# Side-chain swaps in a nanobody against a MerR family regulator

The target was a MerR family transcriptional regulator, or possibly one domain of it, from the Bacteroidota/Chlorobiota group. The nanobody's site on it was largely helical, with neighbouring strands and loops contributing. Every structure and binding outcome described here was computed rather than measured.

Target sequence: MKKTPKLYYSIGEVSKKIGVEAYVLRYWESEFHQLRPRKNSSGRRIYTKDDLKLVRQIYDLLRVKKYTLEGARQALKDGRERPADQKAERDELLRLRLFLENISRQLA

Starting nanobody: EVKLVESGGGLVQPGGSLRLSCAASGFTVKSYLIGWYRQTPGKQRDLVADIQKSGNITYGDSVKGRFTISRDNTKNTVYLQMNSLKPEDTAVYYCARPGYIGHRFYQYWGQGTQVTVSS

Predicted complex (target, then binder):
């Protein structure tokens, strides 16, 4: 008896496997030109194993290694990974504080 | 400051049409993914449509073929043309722009505009 490996993944399946929402995946598609999953005849995205591998790389750079978006783009382009810049980390913390303050005002 | 302002909502009969507008300031709509979401009381916000900076469009299943998202870069505005409206389309409609602040992911939201489809 032979097993056929899974060849294609829906955006919902990728979302579950990676642990990010589908709109995050669509945003990454918009920001990383290498991530170009095909669409089927009904307009739904079809992810290959290579697409999934790339999504895992993007996840690792952004969520695990804490690269900025531009740092992650450069890392994929160079084929290397770089630690986050200290200035970028300070700028990120400031932006997060302002973001959380804005959300708090909206929810109050 | 990033700001999104929805307009164009209102009361409409079943089968009617409305066009919603999302006027953006503090950023250029051409450079970001912009989406329309909707929410009924007690439920989470569902994707209606989004448009990537490349122009690539995604529609929610329940609106495909009836709604059209578009953008006007000269007015820095994203539109949602809603045709063949049904009572099930009654909701508050929100414009949203995702993005990163450093390594953290964030959705900027507008205040919403009410659409009511009723006889």
């Amino acid at each position: 008896m032979k097993k056929t490996p899974k060849l294609y993944y829906s955006i919902g399946e990728v979302s579950k496997k990676i642990g990010v929402e589908a709109y995050v995946l669509r945003y990454w598609e918009s920001e990383f030109h290498q991530l170009r999953p095909r669409k089927n005849s009904s307009g739904r995205r079809i992810y290959t194993k290579d697409d999934l591998k790339l999504v895992r790389q993007i996840y690792d750079l952004l969520r695990v290694k804490k690269y900025t978006l531009e740092g992650a783009r450069q890392a994929l382009k160079d084929g290397r990974e770089r630690p986050a810049d200290q200035k970028a980390e300070r700028d990120e913390l400031l932006r997060l504080r302002l973001f959380l303050e804005n959300i708090s005002r909206q929810l109050a | 400051e990033v700001k999104l302002v929805e307009s164009g909502g209102g009361l409409v009969q079943p089968g009617g049409s409305l066009r919603l507008s999302c006027a953006a300031s503090g950023f250029t709509v051409k450079s970001y993914l912009i989406g329309w979401y909707r929410q009924t009381p007690g439920k989470q916000r569902d994707l209606v449509a989004d448009i990537q900076k490349s122009g690539n469009i995604t529609y929610g299943d329940s609106v495909k073929g009836r709604f059209t998202i578009s953008r006007d870069n000269t007015k820095n505005t994203v539109y949602l043309q809603m045709n063949s409206l049904k009572p099930e389309d009654t909701a508050v409609y929100y414009c949203a722009r995702p993005g990163y602040i450093g390594h953290r992911f964030y959705q900027y939201w507008g205040q919403g505009t009410q659409v009511t489809v009723s006889s």

At this site the target offered aromatic and aliphatic side chains (Y23, V24, Y27, W28, L62), acidic ones (E29, E31) and basic ones (R26, K39, R44, R45). Each mutant was a single swap in the nanobody, made on the best design so far, the reference, and compared with it.

## K53H

K53H, in CDR2, was predicted to underperform the starting design by a wide margin. The lysine had formed a salt bridge with target E31, despite lying near the like charge of target R73. The mutant could not be placed reliably, but a shorter, mostly neutral histidine would be a poor partner for that glutamate.

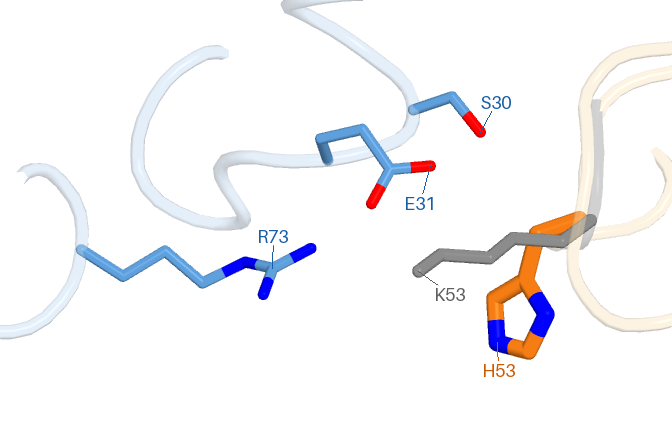
K53H laid onto the earlier pose, with the old side chain in gray, the new one in orange, and target S30, E31 and R73 in blue. In every panel, a dashed line is a polar contact in that particular model; a bond that most other predictions lack is treated as absent in the text.

## T58P

T58P, also in CDR2, was modelled as strongly affinity-lowering. Threonine had rested against target R26 and hydrogen-bonded to target R45. No dependable complex emerged with proline, which lacks the hydroxyl and may also have distorted the backbone.

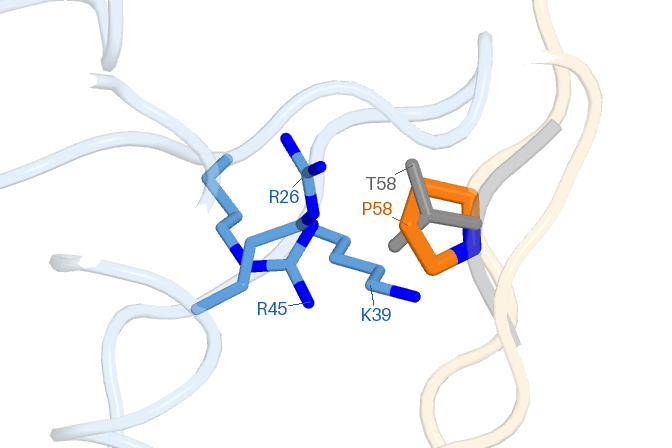
T58P laid onto the earlier pose, with target R26, K39 and R45.

## L33M

L33M, in CDR1, was computed to be better than the reference and was carried forward. Leucine had touched only target Y27, whereas methionine reached target R26 as well. Its longer, flexible chain probably fitted across both the ring and the arginine's aliphatic stem.

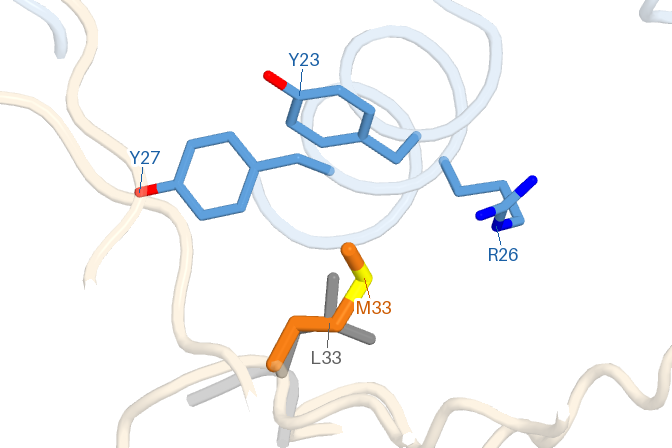
L33M with target Y23, R26 and Y27.

## T58D

T58D was predicted to fall far short of the new reference. Aspartate stayed against target R26 and made a salt bridge with target R45, which looked attractive locally. Elsewhere in CDR2, however, D50 lost its packing against target R26, while Q52 lost its packing and N56 its hydrogen bond with target E29. The added charge may have unsettled this polar network.

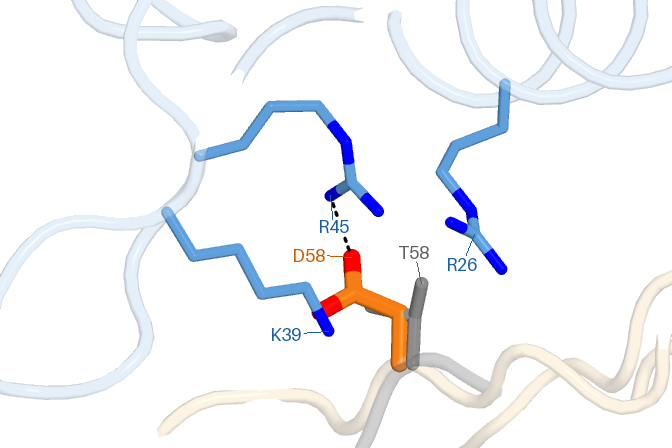
T58D with target R26, K39 and R45.

## R104L

R104L, in CDR3, was modelled as affinity-preserving and was not kept. Neither side chain held a persistent target contact, and the loss of packing between binder P98 and target Y23 carried no evident cost.

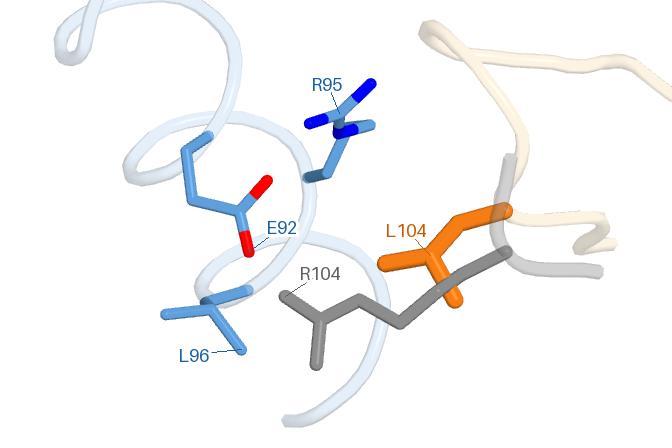
R104L with target E92, R95 and L96.

## H103G

H103G, in CDR3, came out better in the prediction and joined L33M in the reference. Histidine had leaned on target K66, whereas glycine hydrogen-bonded through its backbone to target R63. Binder Y100 exchanged its packing on target Y27 and its bond to W28 for hydrogen bonds to the target backbone at L62 and Y67. Framework Y37 gained a hydrogen bond to target R26, while binder D50 stopped packing against that arginine. Glycine's conformational freedom plausibly let the loop settle differently.

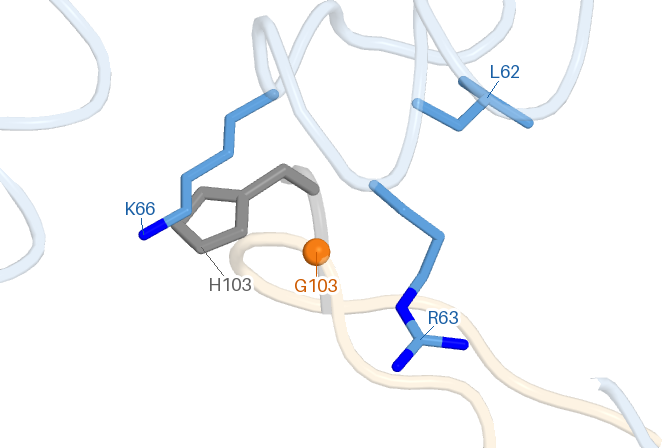
H103G, with the old binder laid onto the new pose, beside target L62, R63 and K66.

## R104K

R104K was predicted to match the reference, so arginine stayed. Lysine kept the positive charge and likewise found no steady partner, consistent with a side chain that contributed little to the interface.

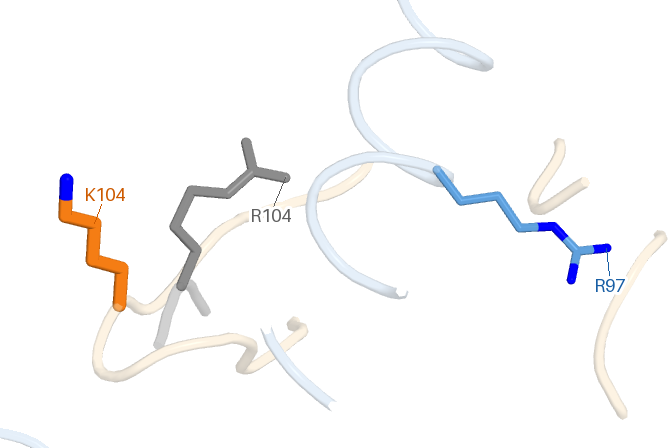
R104K with target R97.

## Y100E

Y100E, in CDR3, was computed to lower affinity sharply. Besides bonding to the target backbone, the tyrosine had packed against target L62, T68 and L69. The mutant's pose was uncertain, but glutamate presumably could not replace the ring and would have brought charge into a partly apolar spot.

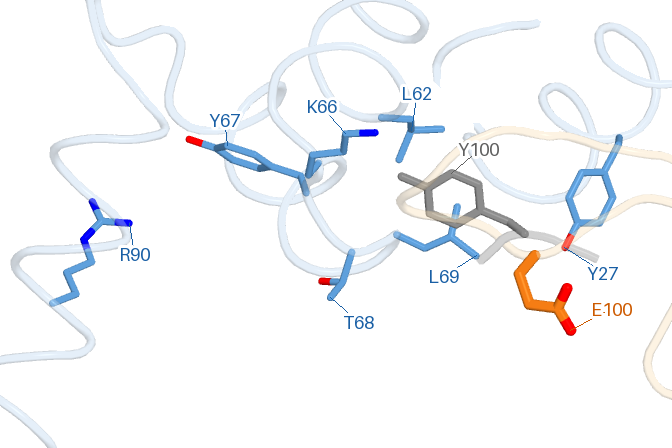
Y100E with target Y27, L62, K66, Y67, T68, L69 and R90.

## K53Y

K53Y was predicted to be worse than the reference. Lysine had combined a backbone hydrogen bond to target S30 with its salt bridge to E31. Tyrosine packed against that serine and bonded to its backbone, but the salt bridge was gone. As with histidine, the missing positive charge was the likely cost.

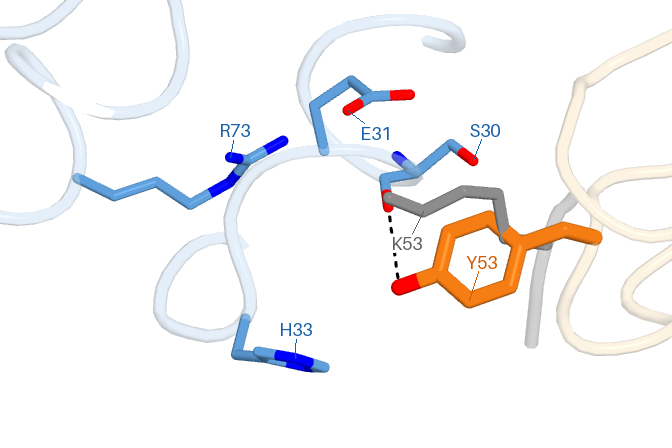
K53Y with target S30, E31, H33 and R73.

## F105I

F105I, in CDR3, roughly matched the reference in the prediction and was not adopted. Phenylalanine had spanned target V24, Y27, W28, L62 and R63. Isoleucine covered target Y23, V24 and Y27, adding a backbone hydrogen bond to Y23. Binder G103 and Y106 lost their backbone bonds to the target, binder R104 approached the like charge of target R63, and binder D50 regained packing on target R26. These changes apparently balanced out.

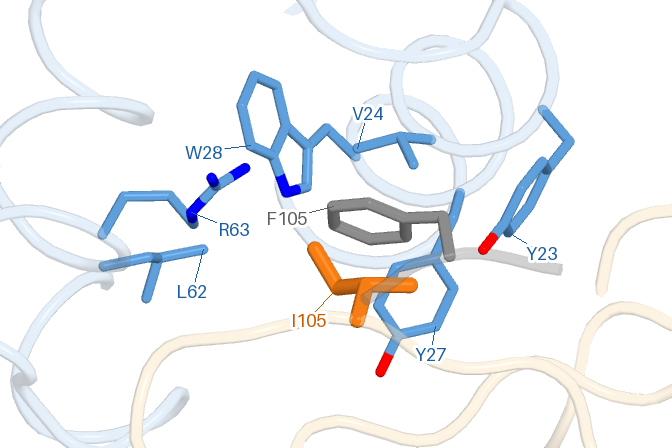
F105I with target Y23, V24, Y27, W28, L62 and R63.

## Q107F

Q107F, late in CDR3, was modelled as affinity-lowering. Both side chains lay against target Y23, so the differences were elsewhere. Binder Y37 lost its bond to target R26, and binder P98 came off target Y23. Binder Y100 returned to target Y27 and W28, giving up its bond to the L62 backbone. New packing between binder M33 and target S30 seemingly did not compensate.

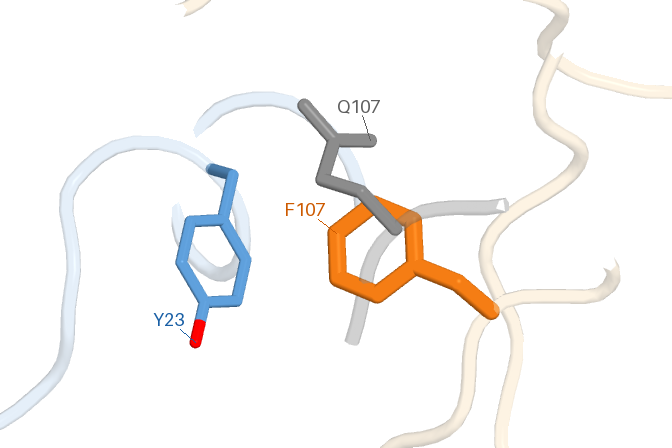
Q107F with target Y23.

## M33D

M33D was computed to be far worse than the reference. Methionine had lain across target R26 and Y27, and aspartate yielded no trustworthy pose. Even with an arginine nearby, this position seemed to need hydrophobic reach more than a complementary charge.

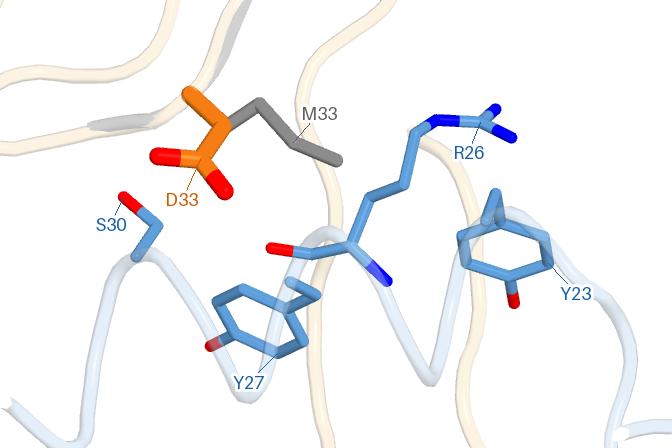
M33D laid onto the earlier pose, with target Y23, R26, Y27 and S30.

## P98I

P98I, in CDR3, was predicted to underperform the reference badly. Proline had nestled against target Y23 and Y27, and the mutant's placement was unresolved. Since isoleucine is also apolar, proline's compact ring or its restraint on the backbone probably mattered.

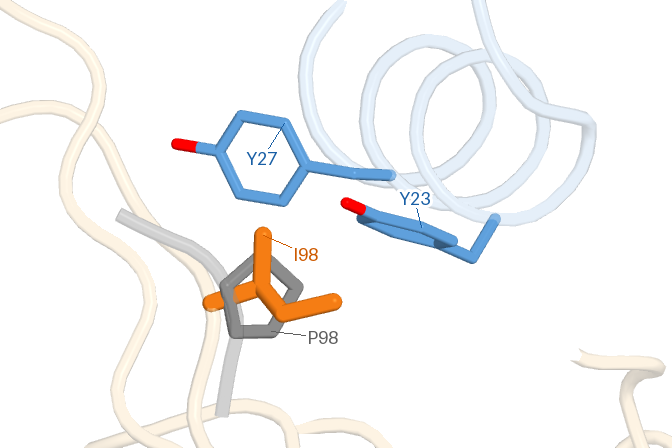
P98I with target Y23 and Y27.

## Q107M

Q107M was modelled as strongly affinity-lowering. Methionine touched target Y23 as glutamine had, but the pose shifted. Binder F105 gained contact with that tyrosine while binder P98 lost it, and binder Y100 traded its bonds to the target backbone for contacts with Y27 and W28. Together with Q107F, this suggested that an apolar residue here disturbed the seating of CDR3.

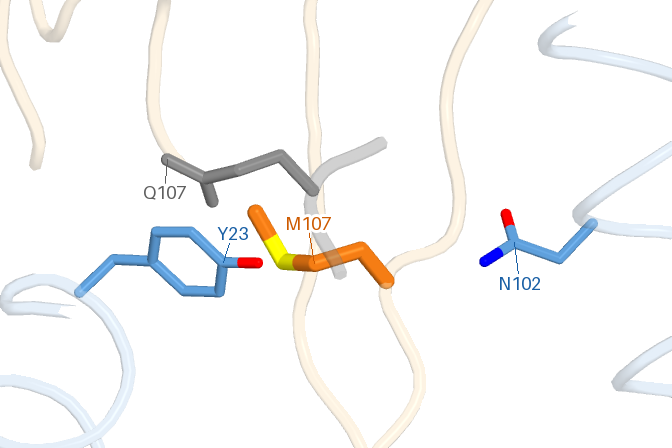
Q107M with target Y23 and N102.

## N56E

N56E, in CDR2, was computed to be about equivalent to the reference and was not retained. Asparagine's hydrogen bond to target K39 became a salt bridge with added packing. The cost of desolvating the charges may have offset any gain.

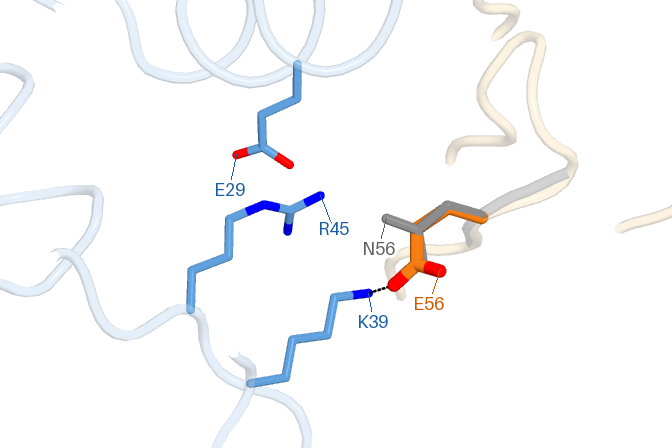
N56E with target E29, K39 and R45.

## Q52R

Q52R, in CDR2, was predicted to trail far behind the reference. Glutamine had hydrogen-bonded to target E29 and the R26 backbone while packing against target E29 and S30. Arginine gave no convincing pose, perhaps being too long for this spot or repelled by the target's nearby arginines.

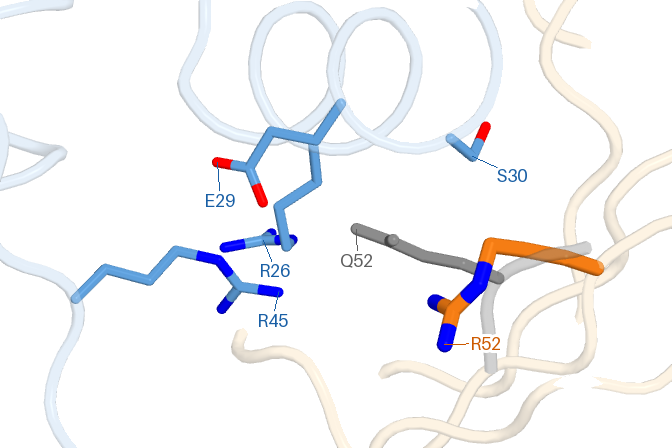
Q52R with target R26, E29, S30 and R45.

## I57W

I57W, in CDR2, was modelled as affinity-preserving, and the reference stood. Both residues bonded to target K39 through their own backbone, which probably explained why the side chain mattered so little.

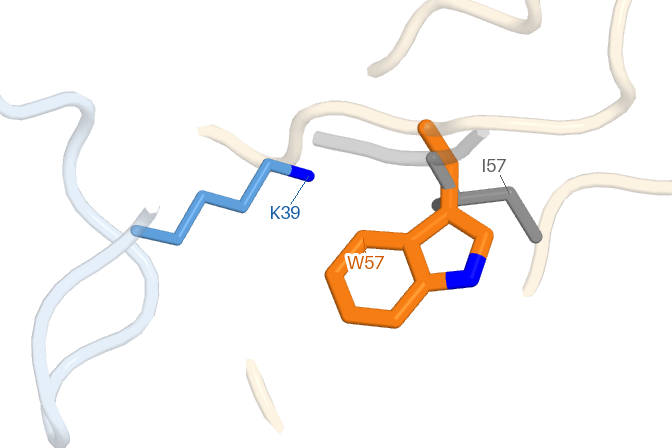
I57W with target K39.

## P98W

P98W came out far worse than the reference in the prediction. Tryptophan still contacted target Y23 and Y27, and binder D50, Y100 and F105 even gained packing. However, binder Y100 lost its bond to the target Y67 backbone and its contact with T68, and binder G103 lost its bond to target R63. As with isoleucine, replacing proline probably altered the shape of the loop.

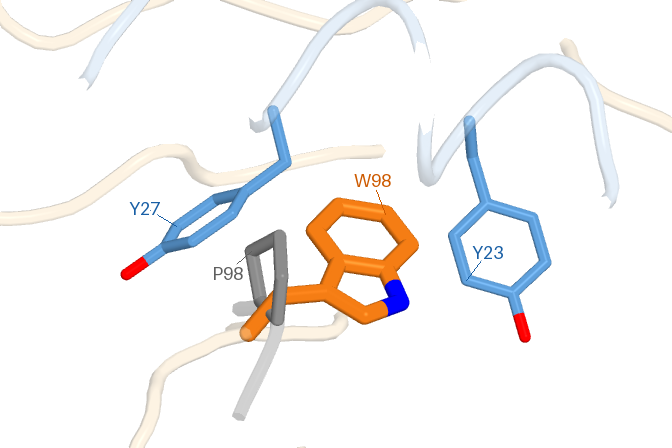
P98W with target Y23 and Y27.

## L33M+H103G and what the target wanted

The best design was L33M+H103G, predicted to be far better than the starting nanobody, with a confidently modelled interface.

Final nanobody: EVKLVESGGGLVQPGGSLRLSCAASGFTVKSYMIGWYRQTPGKQRDLVADIQKSGNITYGDSVKGRFTISRDNTKNTVYLQMNSLKPEDTAVYYCARPGYIGGRFYQYWGQGTQVTVSS

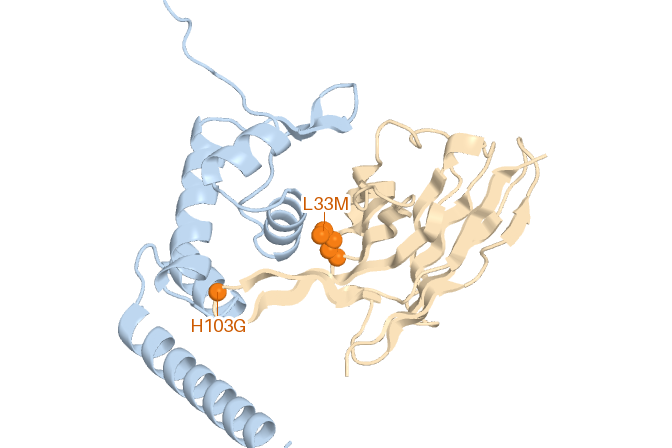
The whole final complex, with the target in pale blue, the binder in pale orange and the changes L33M+H103G as orange spheres.

On the target's aromatic surface, the predictions favored a flexible hydrophobic residue at binder position 33 and proline at 98, with either phenylalanine or isoleucine at 105. They preferred glycine at 103, tyrosine at 100 to reach the target backbone, and glutamine over the apolar residues tried at 107.

On the charged side, they favored keeping binder Q52 against target E29 and S30, binder K53 paired with target E31, and binder T58 beside target R26 and R45. Salt bridges from binder D50 and D61 to target R26 and R44, respectively, were also present but were never tested by a swap. Binder positions 56, 57 and 104 tolerated the changes tried without benefiting.

The predictions argued against acidic residues at binder positions 33, 58 and 100, proline at 58, arginine at 52, and giving up K53 or P98. A new salt bridge or a larger side chain was not enough in itself, so each swap was best judged by what happened across the whole interface.